Designing a minibinder against a rubrerythrin domain protein

The target is a bacterial rubrerythrin diiron-binding domain-containing protein.

Target sequence: MKKGPSRSKESAVVKGLKQALRNEIDGVEFYRMAAGSARRDAVRQMFRFLMEEEERHREAILNQMQRMAEGKPMKFERSAAARKALATFKSPLYTEDLIKGSRQAEGEVAALSIGMTLEKRAIAQFTALGKSVAGDARAAKVFSDLVAWEQDHLDLLARQYDQMREMFWEEARFWPF

Starting binder sequence: FKEQVRRSLRGRTDDELAIFLEAFAANDLMEELPEEVASIVEKLRAADSPGLRLYERIFLGIN

Every structure, gain, loss and tie described here is computed rather than measured.

What does the swap Leu54→Met, in the binder's fourth helix, do to the starting design? It is predicted to diminish binding. Leucine rests against the target's Asp26, Glu29 and Phe30, while methionine trades Asp26 for Met33. Binder Asp15 also loses target Met33, and binder Ile58 loses target Leu118, so the longer chain may unsettle the surrounding fit. The starting design remains the reference, the best design so far, on which each round builds and against which it is judged.

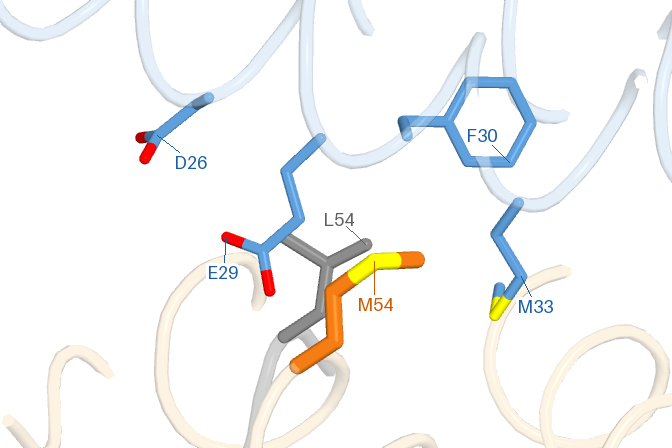
Leu54→Met, with the old side chain in gray, the new one in orange, and target Asp26, Glu29, Phe30 and Met33 in blue. Throughout, dashed lines are the polar contacts of just the one model drawn; the text follows the consensus of the predictions, so the two can differ.

How does Arg12→Lys fare, in the loop after the binder's first helix? The modelled interaction gets weaker. Arginine forms a salt bridge with target Glu106 and, despite their like charges, lies against target Arg103 and hydrogen-bonds to its backbone. The lysine variant cannot be placed reliably, so its contacts are unknown, but positive charge alone seems a poor substitute for arginine's flat, hydrogen-bonding tip.

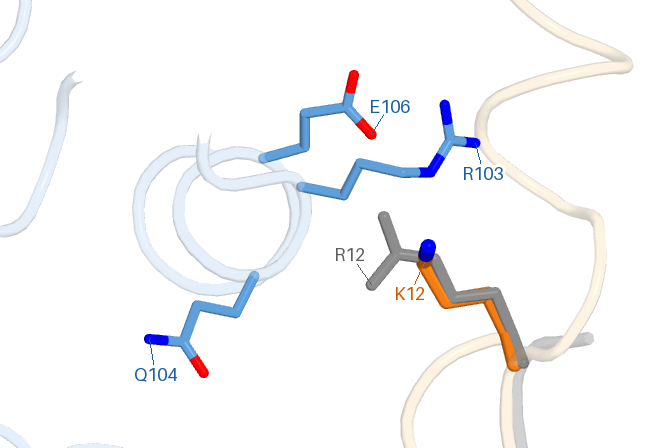
Arg12→Lys beside target Arg103, Gln104 and Glu106.

What happens with Ala23→Met, in the binder's second helix? The swap is disfavored by the calculation. Alanine's methyl group sits among target Ala110, Ile114 and Phe177. Methionine exchanges Phe177 for Trp175, and binder Ser8 picks up target Phe174. The new contacts apparently do not make up for crowding a small space.

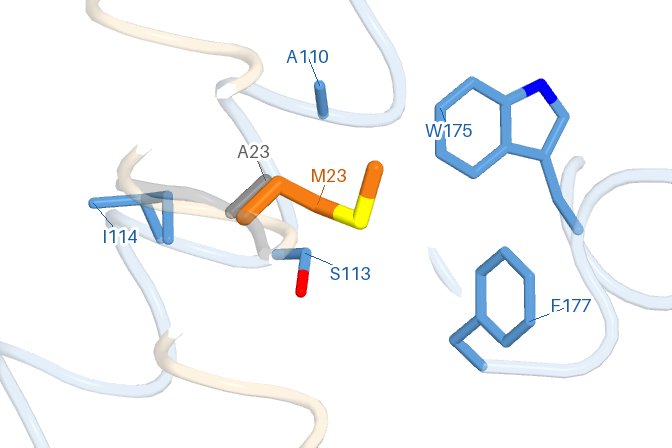
Ala23→Met with target Ala110, Ser113, Ile114, Trp175 and Phe177.

What comes of Asp28→Gly, in the loop after the binder's second helix? It is predicted to boost binding, and this design becomes the reference. Neither residue has a lasting contact with the target, and neighboring binder Leu29 loses touch with target Phe177, so the contacts do not explain the gain. Glycine may let the loop turn with less strain.

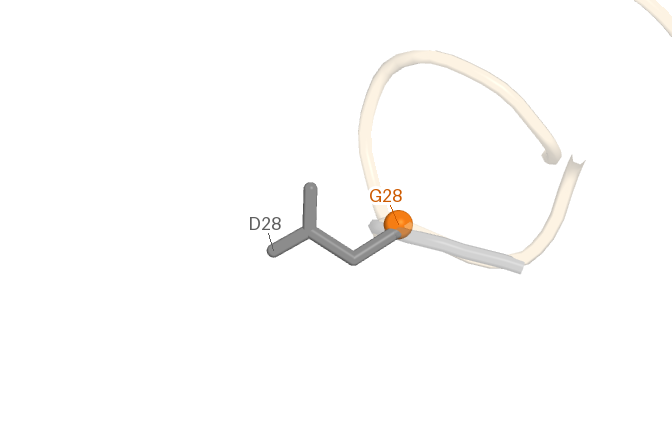
Asp28→Gly, with no target residue near enough to draw.

How does Pro34→Ala, in the binder's third helix, affect the complex? The swap is predicted to destabilize it. Neither side chain touches the target steadily, which leaves the cause unclear.

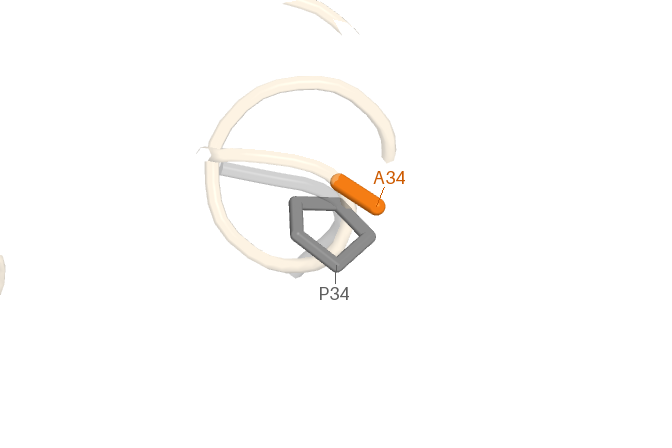
Pro34→Ala, with no target residue in drawing range.

What about Leu54→Ile, back in the binder's fourth helix? The calculation disfavors it. Isoleucine keeps target Glu29 and reaches Met33, but gives up leucine's contacts with Asp26 and Phe30. The two side chains are equal in size, so the likely problem is shape: isoleucine branches closer to the backbone.

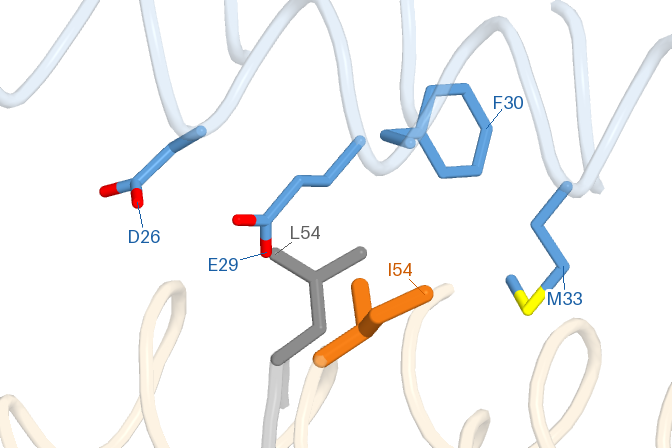
Leu54→Ile with target Asp26, Glu29, Phe30 and Met33.

What is the effect of Pro50→Lys, in the same binder helix? It is predicted to diminish binding sharply. Proline makes no steady contact with the target, and the variant's position on the target is too uncertain to read, so contacts offer no explanation. Proline's rigid ring may help hold this part of the binder in shape, or the added positive charge may be unwelcome.

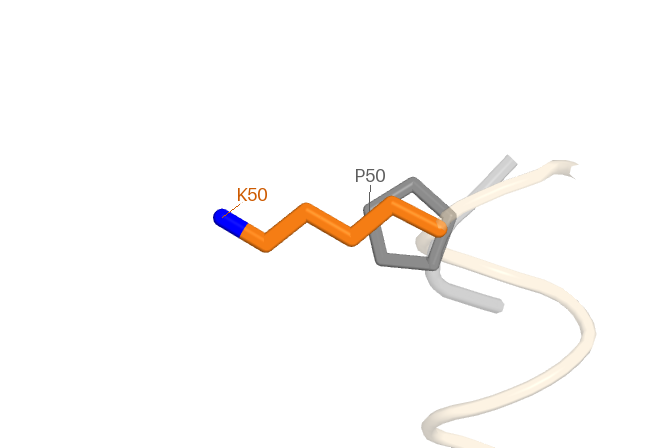
Pro50→Lys, with the variant laid onto the earlier design's pose and no target residue close enough to show.

What follows from Ile19→Met, in the binder's second helix? The modelled interaction weakens. Isoleucine touches target Met33, Ala110 and Ala111, whereas methionine touches Phe30, Gly107 and Ala111. Binder Phe20 loses its own contact with Gly107, suggesting that the longer chain intrudes on its neighbor.

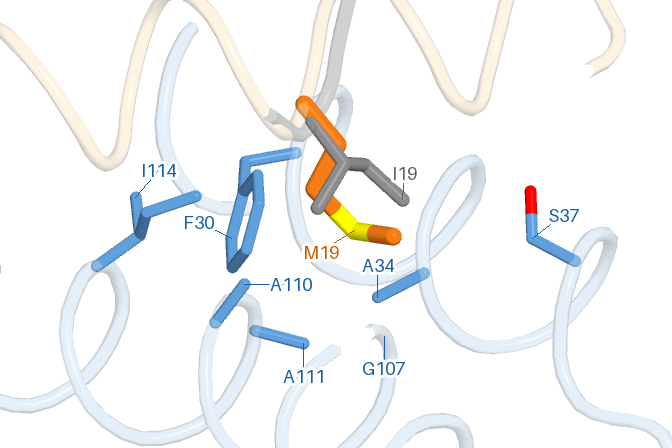
Ile19→Met with target Phe30, Gly107, Ala110 and Ala111.

How does Glu22→Leu fare, one turn along that helix? It is predicted to stabilize the complex, and it joins Gly28 in the new reference. Glutamate lies against target Ile114, and leucine keeps that contact while adding target Phe30. Binder Ser8 and Phe20 both pick up contact with target Trp175, and Phe20 also reaches target Ala110. A nonpolar side chain probably suits this oily patch better than a charged one that has no salt bridge to offset the cost of shedding water.

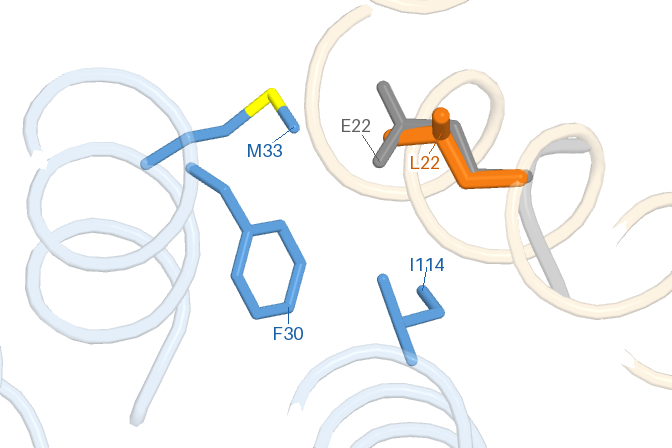
Glu22→Leu beside target Phe30, Met33 and Ile114.

What does Pro34→Ala do on this new reference? Predicted binding is about unchanged, and proline stays. Again, neither residue holds a contact with the target. The contacts do not reveal why the two rounds differ, but neither favors alanine.

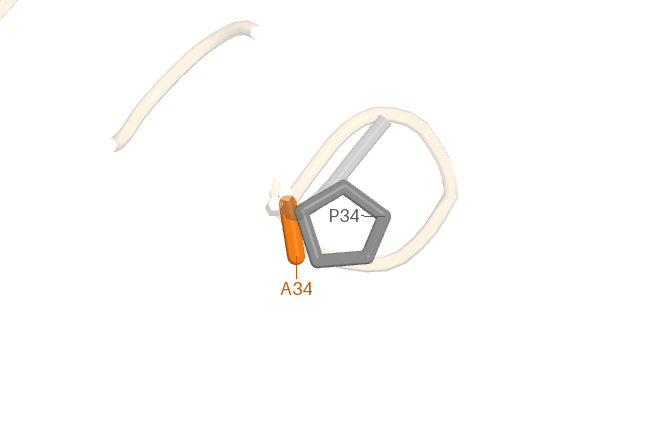
Pro34→Ala, again with no target residue near enough to draw.

What happens with Ile19→Val, in the binder's second helix? It is disfavored by the calculation. Valine touches target Ala110 and Ala111, just as isoleucine does in the current reference, but with one carbon fewer it may fill the space less well. Binder Arg57 also comes close to target Arg22, a possible source of repulsion. Taken with the methionine result, this suggests that both length and branching matter at position 19.

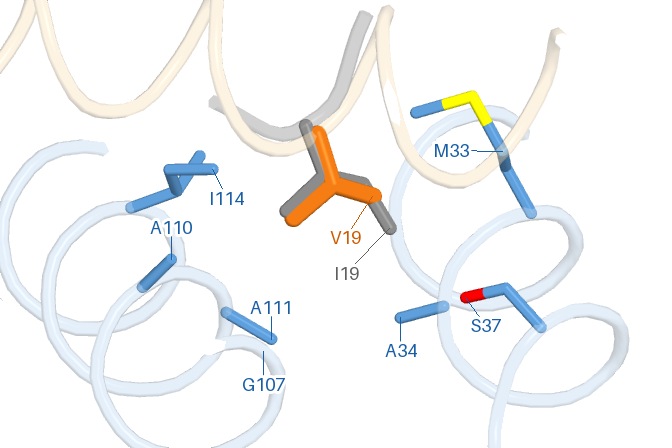
Ile19→Val with target Met33, Ala110, Ala111 and Ile114.

And Ala23→Leu, in the same helix? The modelled interaction gets weaker. Leucine retains target Ile114 and Phe177 but loses Ala110. Binder Phe24 and Asn27 both part from Phe177, and Asn27 loses its hydrogen bond to target Ser113. As with methionine, the likely trouble is bulk at a spot where the helix needs to lie close to the target.

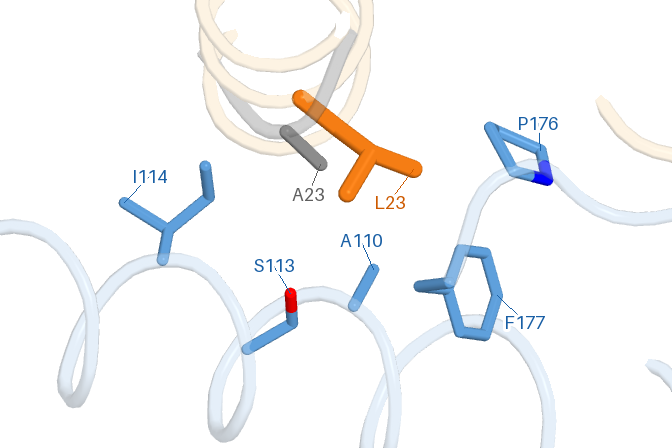
Ala23→Leu among target Ala110, Ser113, Ile114, Pro176 and Phe177.

What comes of Gly51→Glu, in the binder's fourth helix? It is predicted to destabilize the complex. Glycine only grazes target Met33, while glutamate settles against it. Binder Leu22 and Leu54 also gain Met33 as binder Asp15 and Ala18 lose it, and binder Ala26 reaches target Ile114. Placing a charged group beside a nonpolar methionine may cost more than the rearranged contacts return.

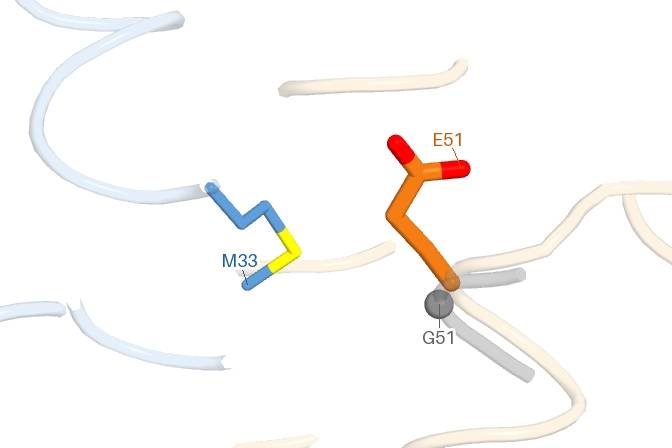
Gly51→Glu next to target Met33.

How does Gln4→Met play out, in the binder's first helix? The calculation finds little difference, so glutamine stays. Both side chains touch target Phe174, and methionine adds Trp175. Methionine generally sits well against aromatic rings, but the extra contact brings no clear benefit here.

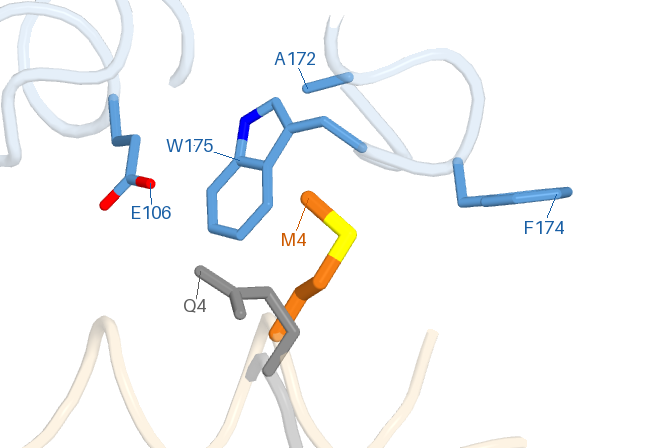
Gln4→Met with target Glu106, Ala172, Phe174 and Trp175.

What about Val5→Met, at the next binder position? The modelled interaction holds about level, and valine is kept. Valine just brushes target Trp175, whereas methionine lies along Trp175, Pro176 and Phe177, and binder Phe1 gains target Phe174. The cost of pinning down a flexible chain may cancel the added packing.

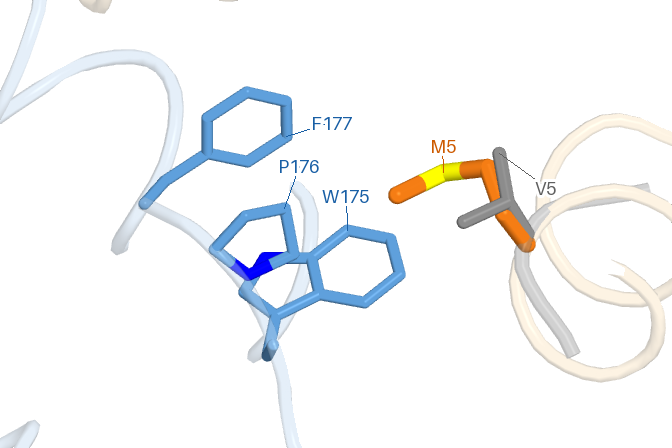
Val5→Met beside target Trp175, Pro176 and Phe177.

What does Leu54→Ile do now that the binder carries Leu22? It is again predicted to diminish binding. Of leucine's target partners, Asp26, Glu29 and Phe30, isoleucine keeps only Glu29, although binder Arg57 now presses against Asp26. Every replacement tried at position 54 loses that position's contact with Asp26, which suggests that leucine's shape fits this surface best.

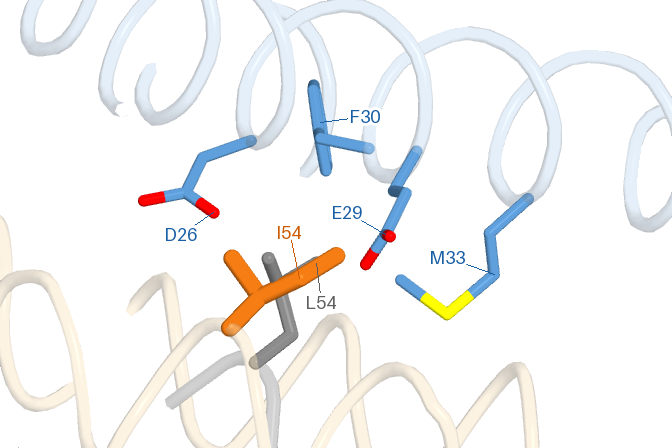
Leu54→Ile beside target Asp26, Glu29, Phe30 and Met33.

What follows from Phe24→Tyr, in the binder's second helix? The complex is predicted to be about as stable as before, and the reference stands. Either ring rests on target Phe177, though with tyrosine binder Ser8 and Phe20 lose target Trp175. The added hydroxyl makes no hydrogen bond to the target and seems merely tolerated.

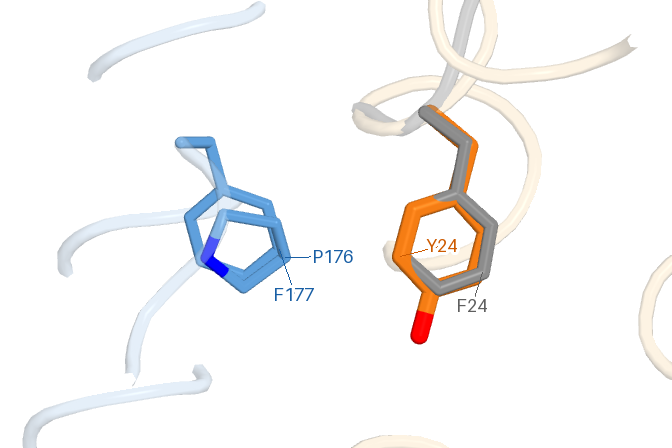
Phe24→Tyr with target Pro176 and Phe177.

The best design overall carries Asp28→Gly + Glu22→Leu. The calculation favors it over the start by a wide margin, and its interface is predicted with confidence.

Final binder sequence: FKEQVRRSLRGRTDDELAIFLLAFAANGLMEELPEEVASIVEKLRAADSPGLRLYERIFLGIN

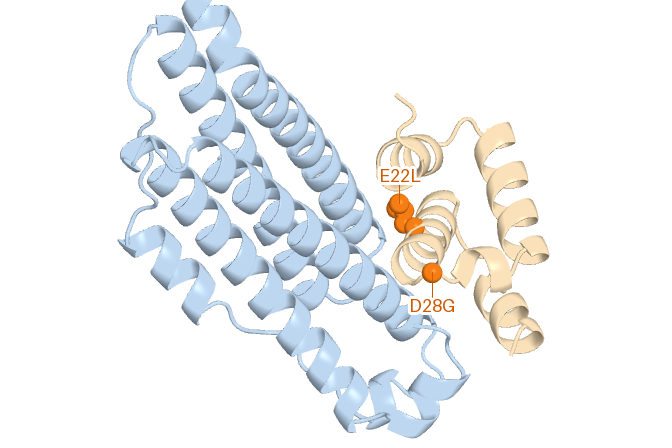
The whole final complex, with the target in pale blue, the binder in pale orange, and the changes Asp28→Gly + Glu22→Leu as orange spheres.

Against this target, the predictions favor a binder whose second helix presents a close-fitting nonpolar face. That means isoleucine at 19 against target Ala110 and Ala111, leucine at 22 against Phe30 and Ile114, and a small alanine at 23 among Ala110, Ile114 and Phe177. Binder Phe20 lies against target Trp175 and Phe177, and either phenylalanine or tyrosine serves at 24. Around this core, the predictions favor arginine at 12, facing target Arg103 and Glu106, and leucine at 54, facing target Asp26, Glu29 and Phe30. The modelled interface also has hydrogen bonds from binder Ser8 to target Glu106 and from binder Asn27 to target Ser113, and salt bridges from binder Arg57 to target Asp26 and Glu29, though no swap tests these positions.

Away from direct contact, the predictions favor glycine at binder position 28 and, strongly, proline over lysine at 50. They disfavor extra bulk at 23, glutamate at 22 or 51, and even the similar-looking replacements tried at 12, 19 and 54. Reaching further toward the target's aromatic tail with methionine at 4 or 5 brings no clear predicted gain.